Nanobody variants against a bacterial DUF4279 domain-containing protein

This site on a bacterial DUF4279 domain-containing protein mixes oily isoleucines and a tyrosine ring with acids and amides, spread over helices and loops. A binder has to cover the nonpolar surface without stripping water from polar groups that then find no partner.

Target sequence: MINMNSRKTLRSSDYEGCEECRVSLLIYLNEYIHPDEVSNILQLEPTKKNIIGTVVTNSLGRTRKITVAGWFLSSEKYVQSKDIRDHLDWLLRKILPSKNGLIQLQNIQGIQMRIECDWWAISTRGPTLWPEQMKIMADLNLECTFNISFYGSKD

Starting nanobody: QGQLVESGGGLVQPGGSLRLSCADAGSPEPILSIGWYRQAPGKERELVARIFLGKYILYADFVKGRFTISRDNAKSTLYLQMNSLKPEDTAMYYCAKVVILTKGSSKDYWGQGTRVTVSA

The two are predicted to dock like this:
């Protein structure tokens, strides 16, 4: 049942206490599944994928070899809001049509799948989620992890 | 029994075609994927093409539209139509499947391979 109550916390693109935030769907794969197969199953393109054996270089010039394949879809370059609910709405709209594919992947041993909310805080106030968003995540069988970093009291 | 038997390999000139077949003796377990892999001398085994969950096809980048994977479910036979063959395609070609076991874990099975040689 959809709750039509108007008492929900209102959306604000300049949400107090947030310096920056983003939401990602993270899918970590086993050795039998290539990230391009995930794209095919979900009918979605990732914003980043990890292919086993690929050598990657970070911004500091350090290299590492990918040992776990991954398929990642992030709001980072698509949503310009400090309200994580805007990022989550964007993500949930993109992945909800792929529910059957998400469930198929979850039934394969060795697949790890979650939503991750990255939050760069400038105060102790944290993000708000709406009941409808939590219901969609539950219907998709997706846990939500908050990765919180404290920015400090000065810019 | 889960055995896989490849056939259709041989010697062909550059630009030629071959059709590889893989007879799957039948398996009660659901198939997660079934496909073709190849190994050239001195190289690692690599994916050529596979069918995931019975419908999602993945091709390696080097295929570039030259090969087509298909499966005849009635005959339990996997095919690889190989066109516009190049000397670089010379390799042993293997059929392999991954099945889902009772508790959801996966296990792979490999055929013995069929040789493809592309030379003038």

All structures and binding effects here are computed, and only experiments could confirm them. Numbering runs sequentially along each chain, following no antibody scheme. Each variant is compared with the reference, the best design so far.

Which tag fits glutamate in place of binder Leu32 plus threonine in place of Ile57: better, worse or tie? Leu32, in CDR1, rests on target Ile108, while Ile57, in CDR2, grazes target Asn40.

Prediction: Worse. No reliable binding pose emerges. A charge probably suits Ile108 poorly, though either mutation could be responsible.

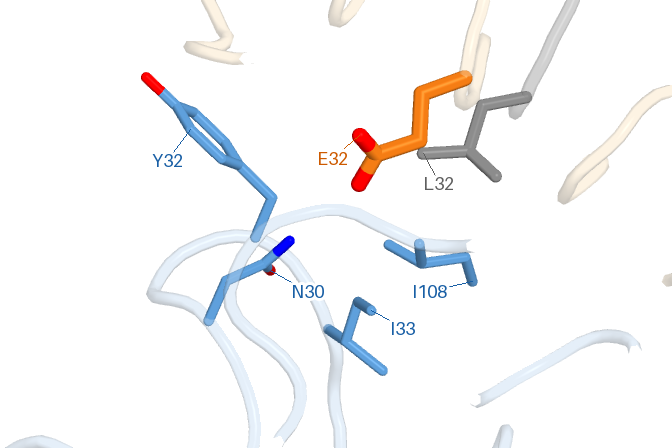
Glutamate (orange) in place of binder Leu32 (gray), with target Asn30, Tyr32, Ile33 and Ile108 (blue). Only one of the repeated predictions is pictured each time, with dashes for its possible hydrogen bonds; some don't hold up in repeat predictions, and the text doesn't count them.

In CDR2, Tyr56 lies against target Asn40 and Ile41, and Leu58 against target His34 and Glu37. Does lysine in place of both weaken or strengthen predicted binding?

Prediction: It weakens it. The pose is uncertain, but flexible, charged side chains may cover this surface poorly, even with an acid nearby.

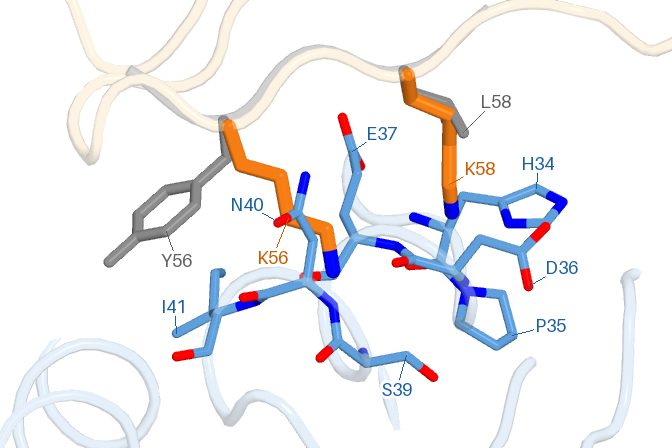
Lysines in place of Tyr56 and Leu58, overlaid on the reference pose, with target His34, Glu37, Asn40 and Ile41.

Binder Leu32 touches target Ile108, and Arg50, in CDR2, forms a salt bridge with target Glu37 and a hydrogen bond to the backbone of target Tyr32. Would you expect phenylalanine in place of Leu32 and lysine in place of Arg50 to destabilise the complex?

Prediction: Yes, the complex is likely destabilised, with no dependable pose. Lysine may miss arginine's hydrogen-bonding geometry, or the ring may be too bulky.

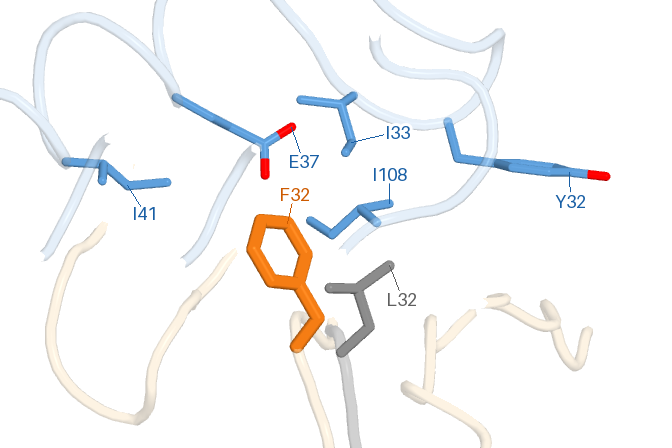
Phenylalanine in place of binder Leu32, with target Tyr32, Ile33 and Ile108.

Phe52, in CDR2, covers target Ile33, Glu37 and Ile41, while Asp108, in CDR3, brushes target Tyr32. Is leucine in place of Phe52, with glutamine in place of Asp108, likely to strengthen binding?

Prediction: Yes, likely, and both mutations enter the reference. Leu52 keeps the Ile33 and Glu37 contacts, Gln108 settles against Tyr32, and binder Tyr56 gains a hydrogen bond to target Gln104. An easier fit for leucine or a neutral neighbour for Tyr32 could each explain the gain.

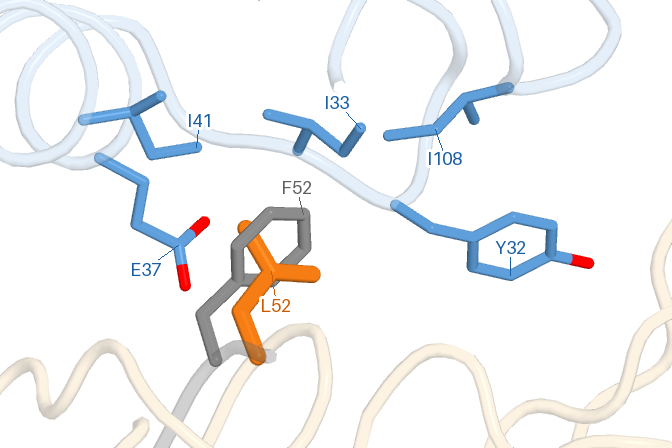
Leucine in place of Phe52, with target Ile33, Glu37 and Ile41.

Binder Tyr56 now meets target Asn40, Ile41 and Gln104. With threonine in its place, does modelled binding go down?

Prediction: Yes, it drops sharply, leaving no trustworthy pose. Threonine is probably too short to cover what the ring does.

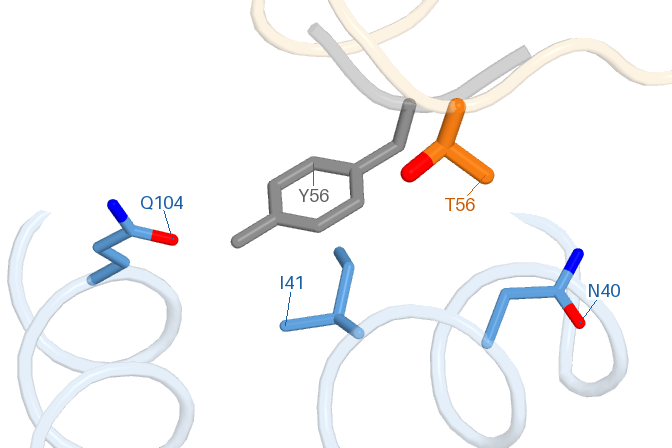
Threonine in place of Tyr56, with target Asn40, Ile41 and Gln104.

Lys103, in CDR3, has no lasting contact with the target. Is the variant with aspartate in its place better, worse or a tie?

Prediction: Better, and Asp103 is carried forward. It only skims target Gln109, which hardly explains the gain; the change of charge may contribute.

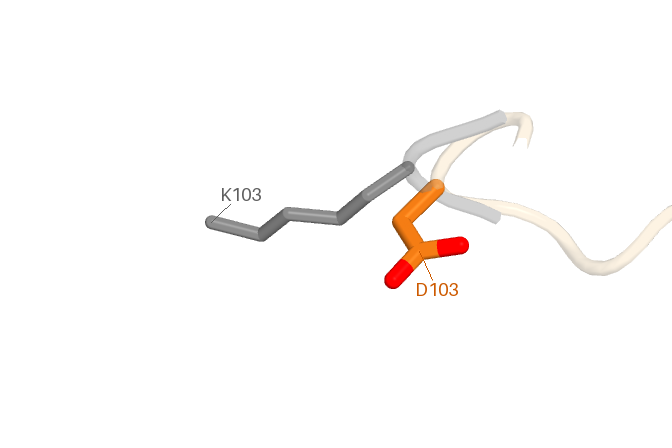
Aspartate in place of Lys103, with no target residue close enough to show.

Glu29, in CDR1, also lacks a steady target contact. Does phenylalanine in its place weaken or strengthen predicted binding?

Prediction: Neither; it stays about level, and Glu29 remains. The ring finds no steady partner either, presumably leaving the interface as it is.

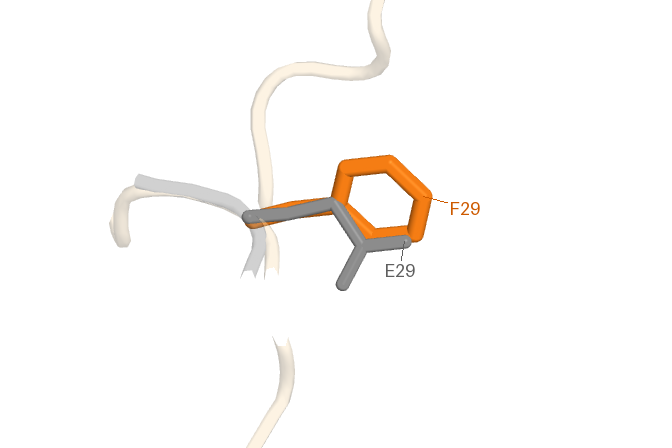
Phenylalanine in place of Glu29, with no target residue nearby.

In CDR3, Asp103 skims target Gln109 and Ser106 sits against target Tyr32. Would you expect leucine in place of Asp103 and aspartate in place of Ser106 to destabilise the complex?

Prediction: Yes, probably severely, and the binder cannot be placed with confidence. Pressing a carboxylate against Tyr32 may be costly, but losing Asp103 could matter too.

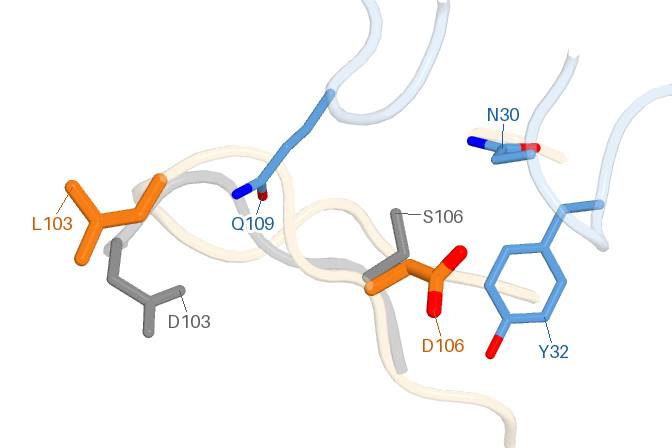
Leucine in place of Asp103 and aspartate in place of Ser106, overlaid on the reference pose, with target Asn30, Tyr32 and Gln109.

Binder Tyr56 covers target Asn40 and Ile41 and hydrogen-bonds to Gln104. Is methionine in its place likely to strengthen binding?

Prediction: No, it probably weakens it greatly, and no clear pose results. A long, flexible nonpolar chain seems a poor substitute for the flat ring and its hydroxyl.

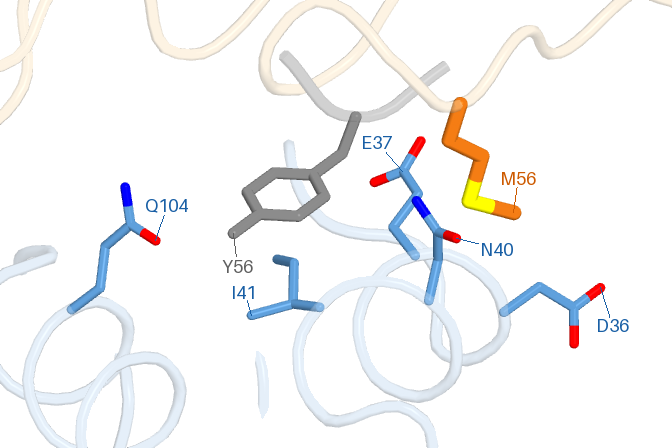
Methionine in place of Tyr56, with target Asn40, Ile41 and Gln104.

Pro30, in CDR1, makes no consistent target contact. How would you tag glycine in its place: better, worse or tie?

Prediction: Worse, by a wide margin. Glycine makes none either, so contacts do not explain this. Proline's rigidity may hold the loop in a useful shape.

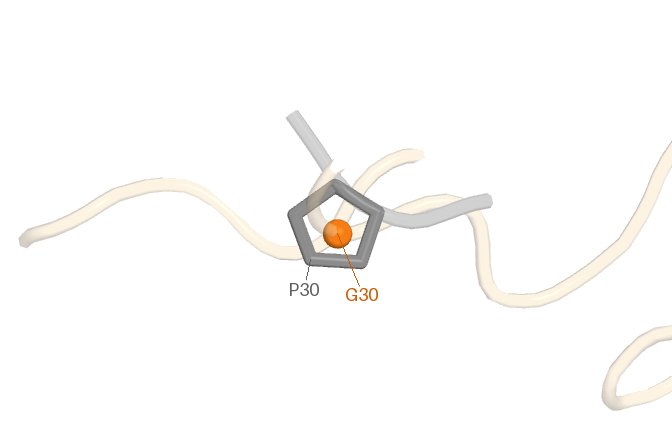
Glycine in place of Pro30, with no target residue nearby.

Binder Ser106 leans on target Tyr32. Does leucine in its place weaken or strengthen predicted binding?

Prediction: It strengthens it, and Leu106 joins the reference. It still meets Tyr32, and its backbone hydrogen-bonds to target Gln109. A larger nonpolar side chain plausibly covers the ring better.

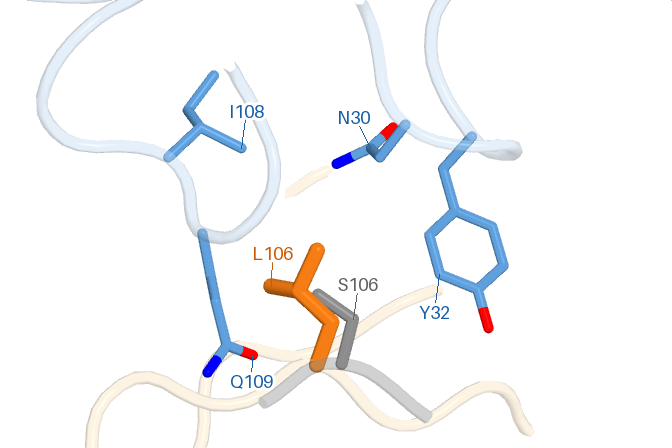
Leucine in place of Ser106, with target Asn30, Tyr32, Ile108 and Gln109.

Pro28, in CDR1, has no steady partner on the target. Would you expect serine in its place to destabilise the complex?

Prediction: No, stability likely stays about the same, and Pro28 is retained. Serine gains no lasting contact. This proline apparently matters less to the loop than Pro30, although their replacements differ.

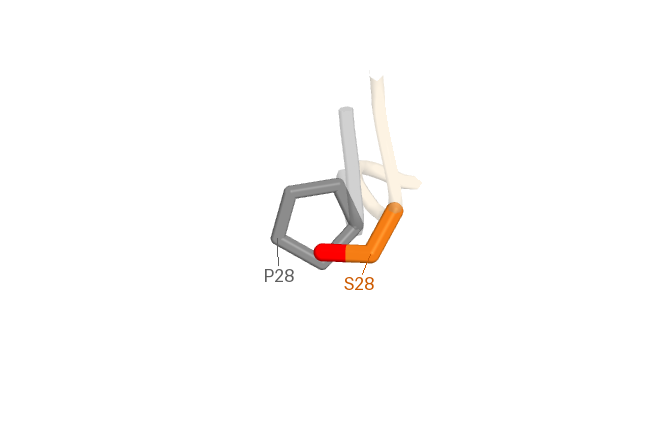
Serine in place of Pro28, with no target residue nearby.

Binder Arg50 engages target Glu37 and the Tyr32 backbone, while Val98, in CDR3, rests on that same tyrosine. Are tyrosine in place of Arg50 and tryptophan in place of Val98 likely to strengthen binding?

Prediction: No, they probably weaken it greatly, and the pose is unresolved. Tyrosine cannot form the salt bridge and tryptophan may crowd Tyr32; their effects cannot be separated here.

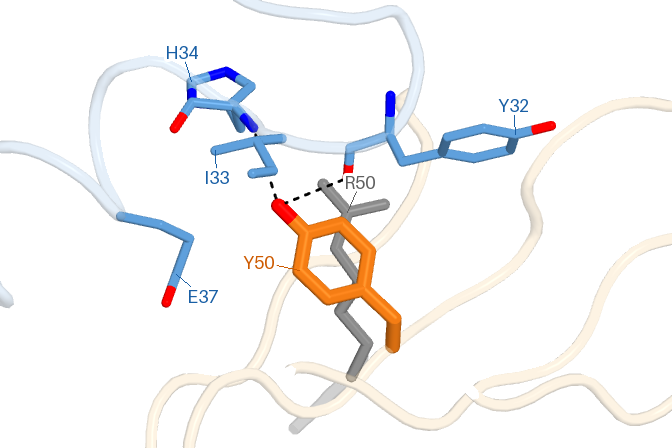
Tyrosine in place of Arg50, with target Tyr32, Ile33, His34 and Glu37.

Binder Leu52 sits against target Ile33 and Glu37. With asparagine in its place, does modelled binding go down?

Prediction: Yes, it falls steeply, with no reliable pose. Asparagine is similar in size but polar, which suggests that Ile33 needs a nonpolar neighbour.

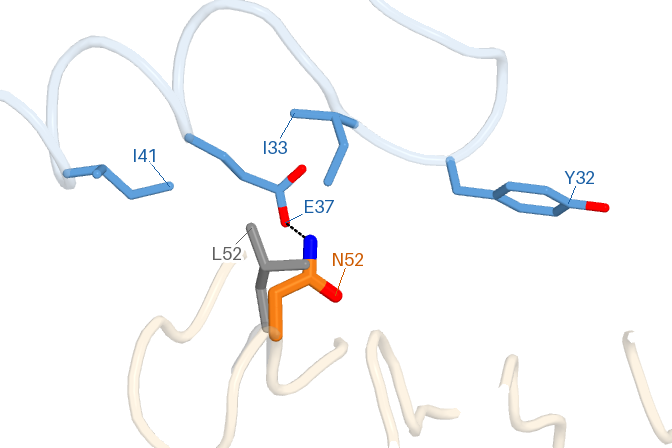
Asparagine in place of Leu52, with target Tyr32, Ile33, Glu37 and Ile41.

In the current reference, binder Tyr56 lies on target Asn40 and Ile41 without the Gln104 hydrogen bond. Is leucine in its place better, worse or a tie?

Prediction: Far worse, with no convincing pose. Since there is no hydrogen bond to lose, the ring's broad surface is probably what counts.

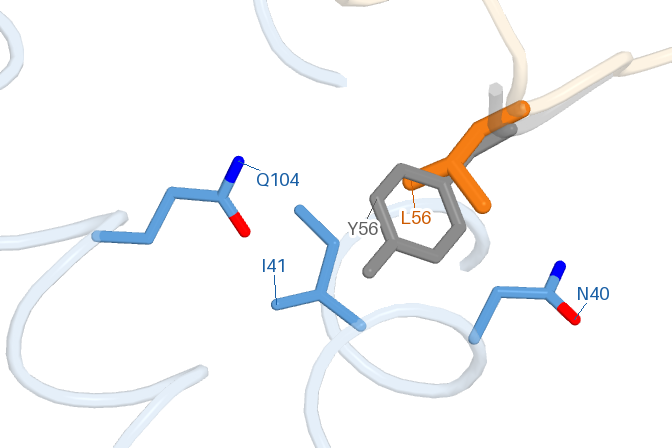
Leucine in place of Tyr56, with target Asn40, Ile41 and Gln104.

Binder Leu58 touches target His34 and Glu37. Does tyrosine in its place weaken or strengthen predicted binding?

Prediction: It weakens it. Tyr58 keeps those contacts and reaches target Asp36. Hydrogen bonds appear from binder Tyr56 to target Gln104 and between the binder's Ile57 backbone and target Asn40. However, binder Leu52 leaves target Ile33, a loss that may outweigh these additions.

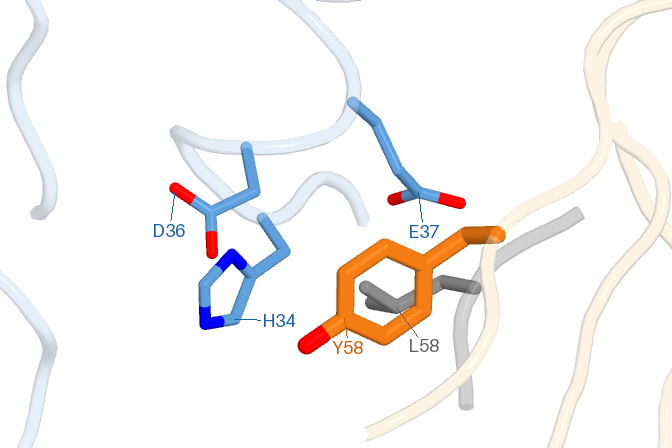
Tyrosine in place of Leu58, with target His34, Asp36 and Glu37.

Would you expect glutamate in place of binder Leu52, which contacts target Ile33 and Glu37, to destabilise the complex?

Prediction: Yes, probably severely. Glu52 touches target Ile33, His34 and Glu37 and hydrogen-bonds to the His34 backbone, but brings like charges together. The pose shifts: binder Arg50 trades its Glu37 salt bridge and Tyr32 hydrogen bond for a bond to the target's Glu31 backbone, binder Leu53 leaves target Gln104, and binder Leu32 meets target Tyr32 and Ile33. Repulsion from Glu37 likely drives this rearrangement.

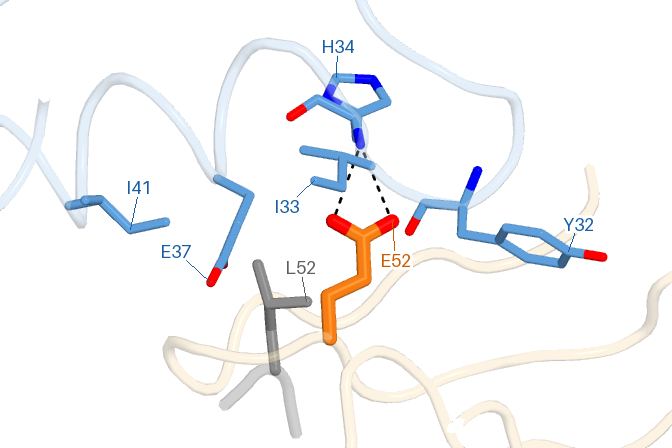
Glutamate in place of Leu52, with target Ile33, His34 and Glu37.

With asparagine in place of binder Leu58, which rests on target His34 and Glu37, does modelled binding go down?

Prediction: Yes, it drops. Asn58 keeps Glu37 but loses His34. Both Asn58 and the binder's Ile57 backbone gain hydrogen bonds to target Asn40, as binder Tyr56 does to target Gln104. These apparently fail to repay the lost nonpolar packing.

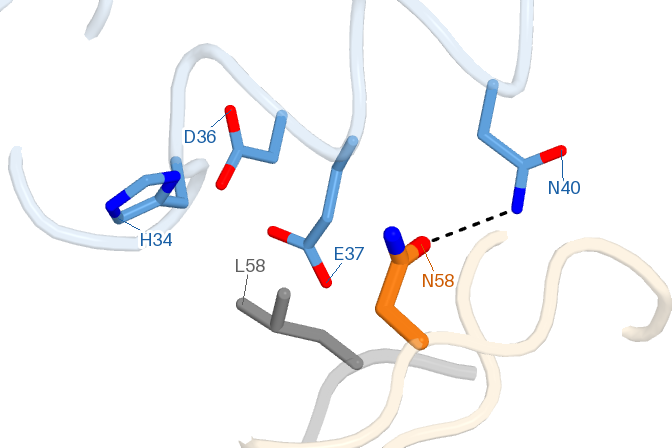
Asparagine in place of Leu58, with target His34, Asp36, Glu37 and Asn40.

The best design overall has leucine in place of both Phe52 and Ser106, aspartate in place of Lys103 and glutamine in place of Asp108. It is predicted to be far better than the start, with a confidently modelled interface.

Final sequence: QGQLVESGGGLVQPGGSLRLSCADAGSPEPILSIGWYRQAPGKERELVARILLGKYILYADFVKGRFTISRDNAKSTLYLQMNSLKPEDTAMYYCAKVVILTDGSLKQYWGQGTRVTVSA

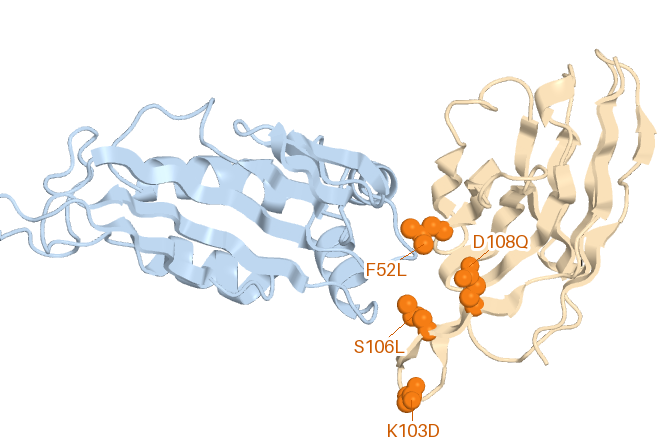
The final complex, with the target pale blue, the binder pale orange and the side chains that differ from the start as orange spheres.

The predictions favour a CDR2 with arginine at 50 for target Glu37 and the Tyr32 backbone, a nonpolar residue such as leucine at 52 for Ile33, tyrosine at 56 over Asn40 and Ile41, and leucine at 58 against His34 and Glu37. In CDR3 they favour uncharged Val98, Leu106 and Gln108 around target Tyr32, with aspartate over lysine at 103. Binder Leu32 and Leu53 complete the interface at target Ile108 and Gln104, respectively.

They disfavour polar or acidic residues at binder position 52, losing the ring at 56, tyrosine or asparagine at 58, and glycine at 30. Paired mutations also argue, less firmly, against replacing Arg50 or putting an acid at 106. Extra hydrogen bonds do not appear worth the loss of existing nonpolar packing.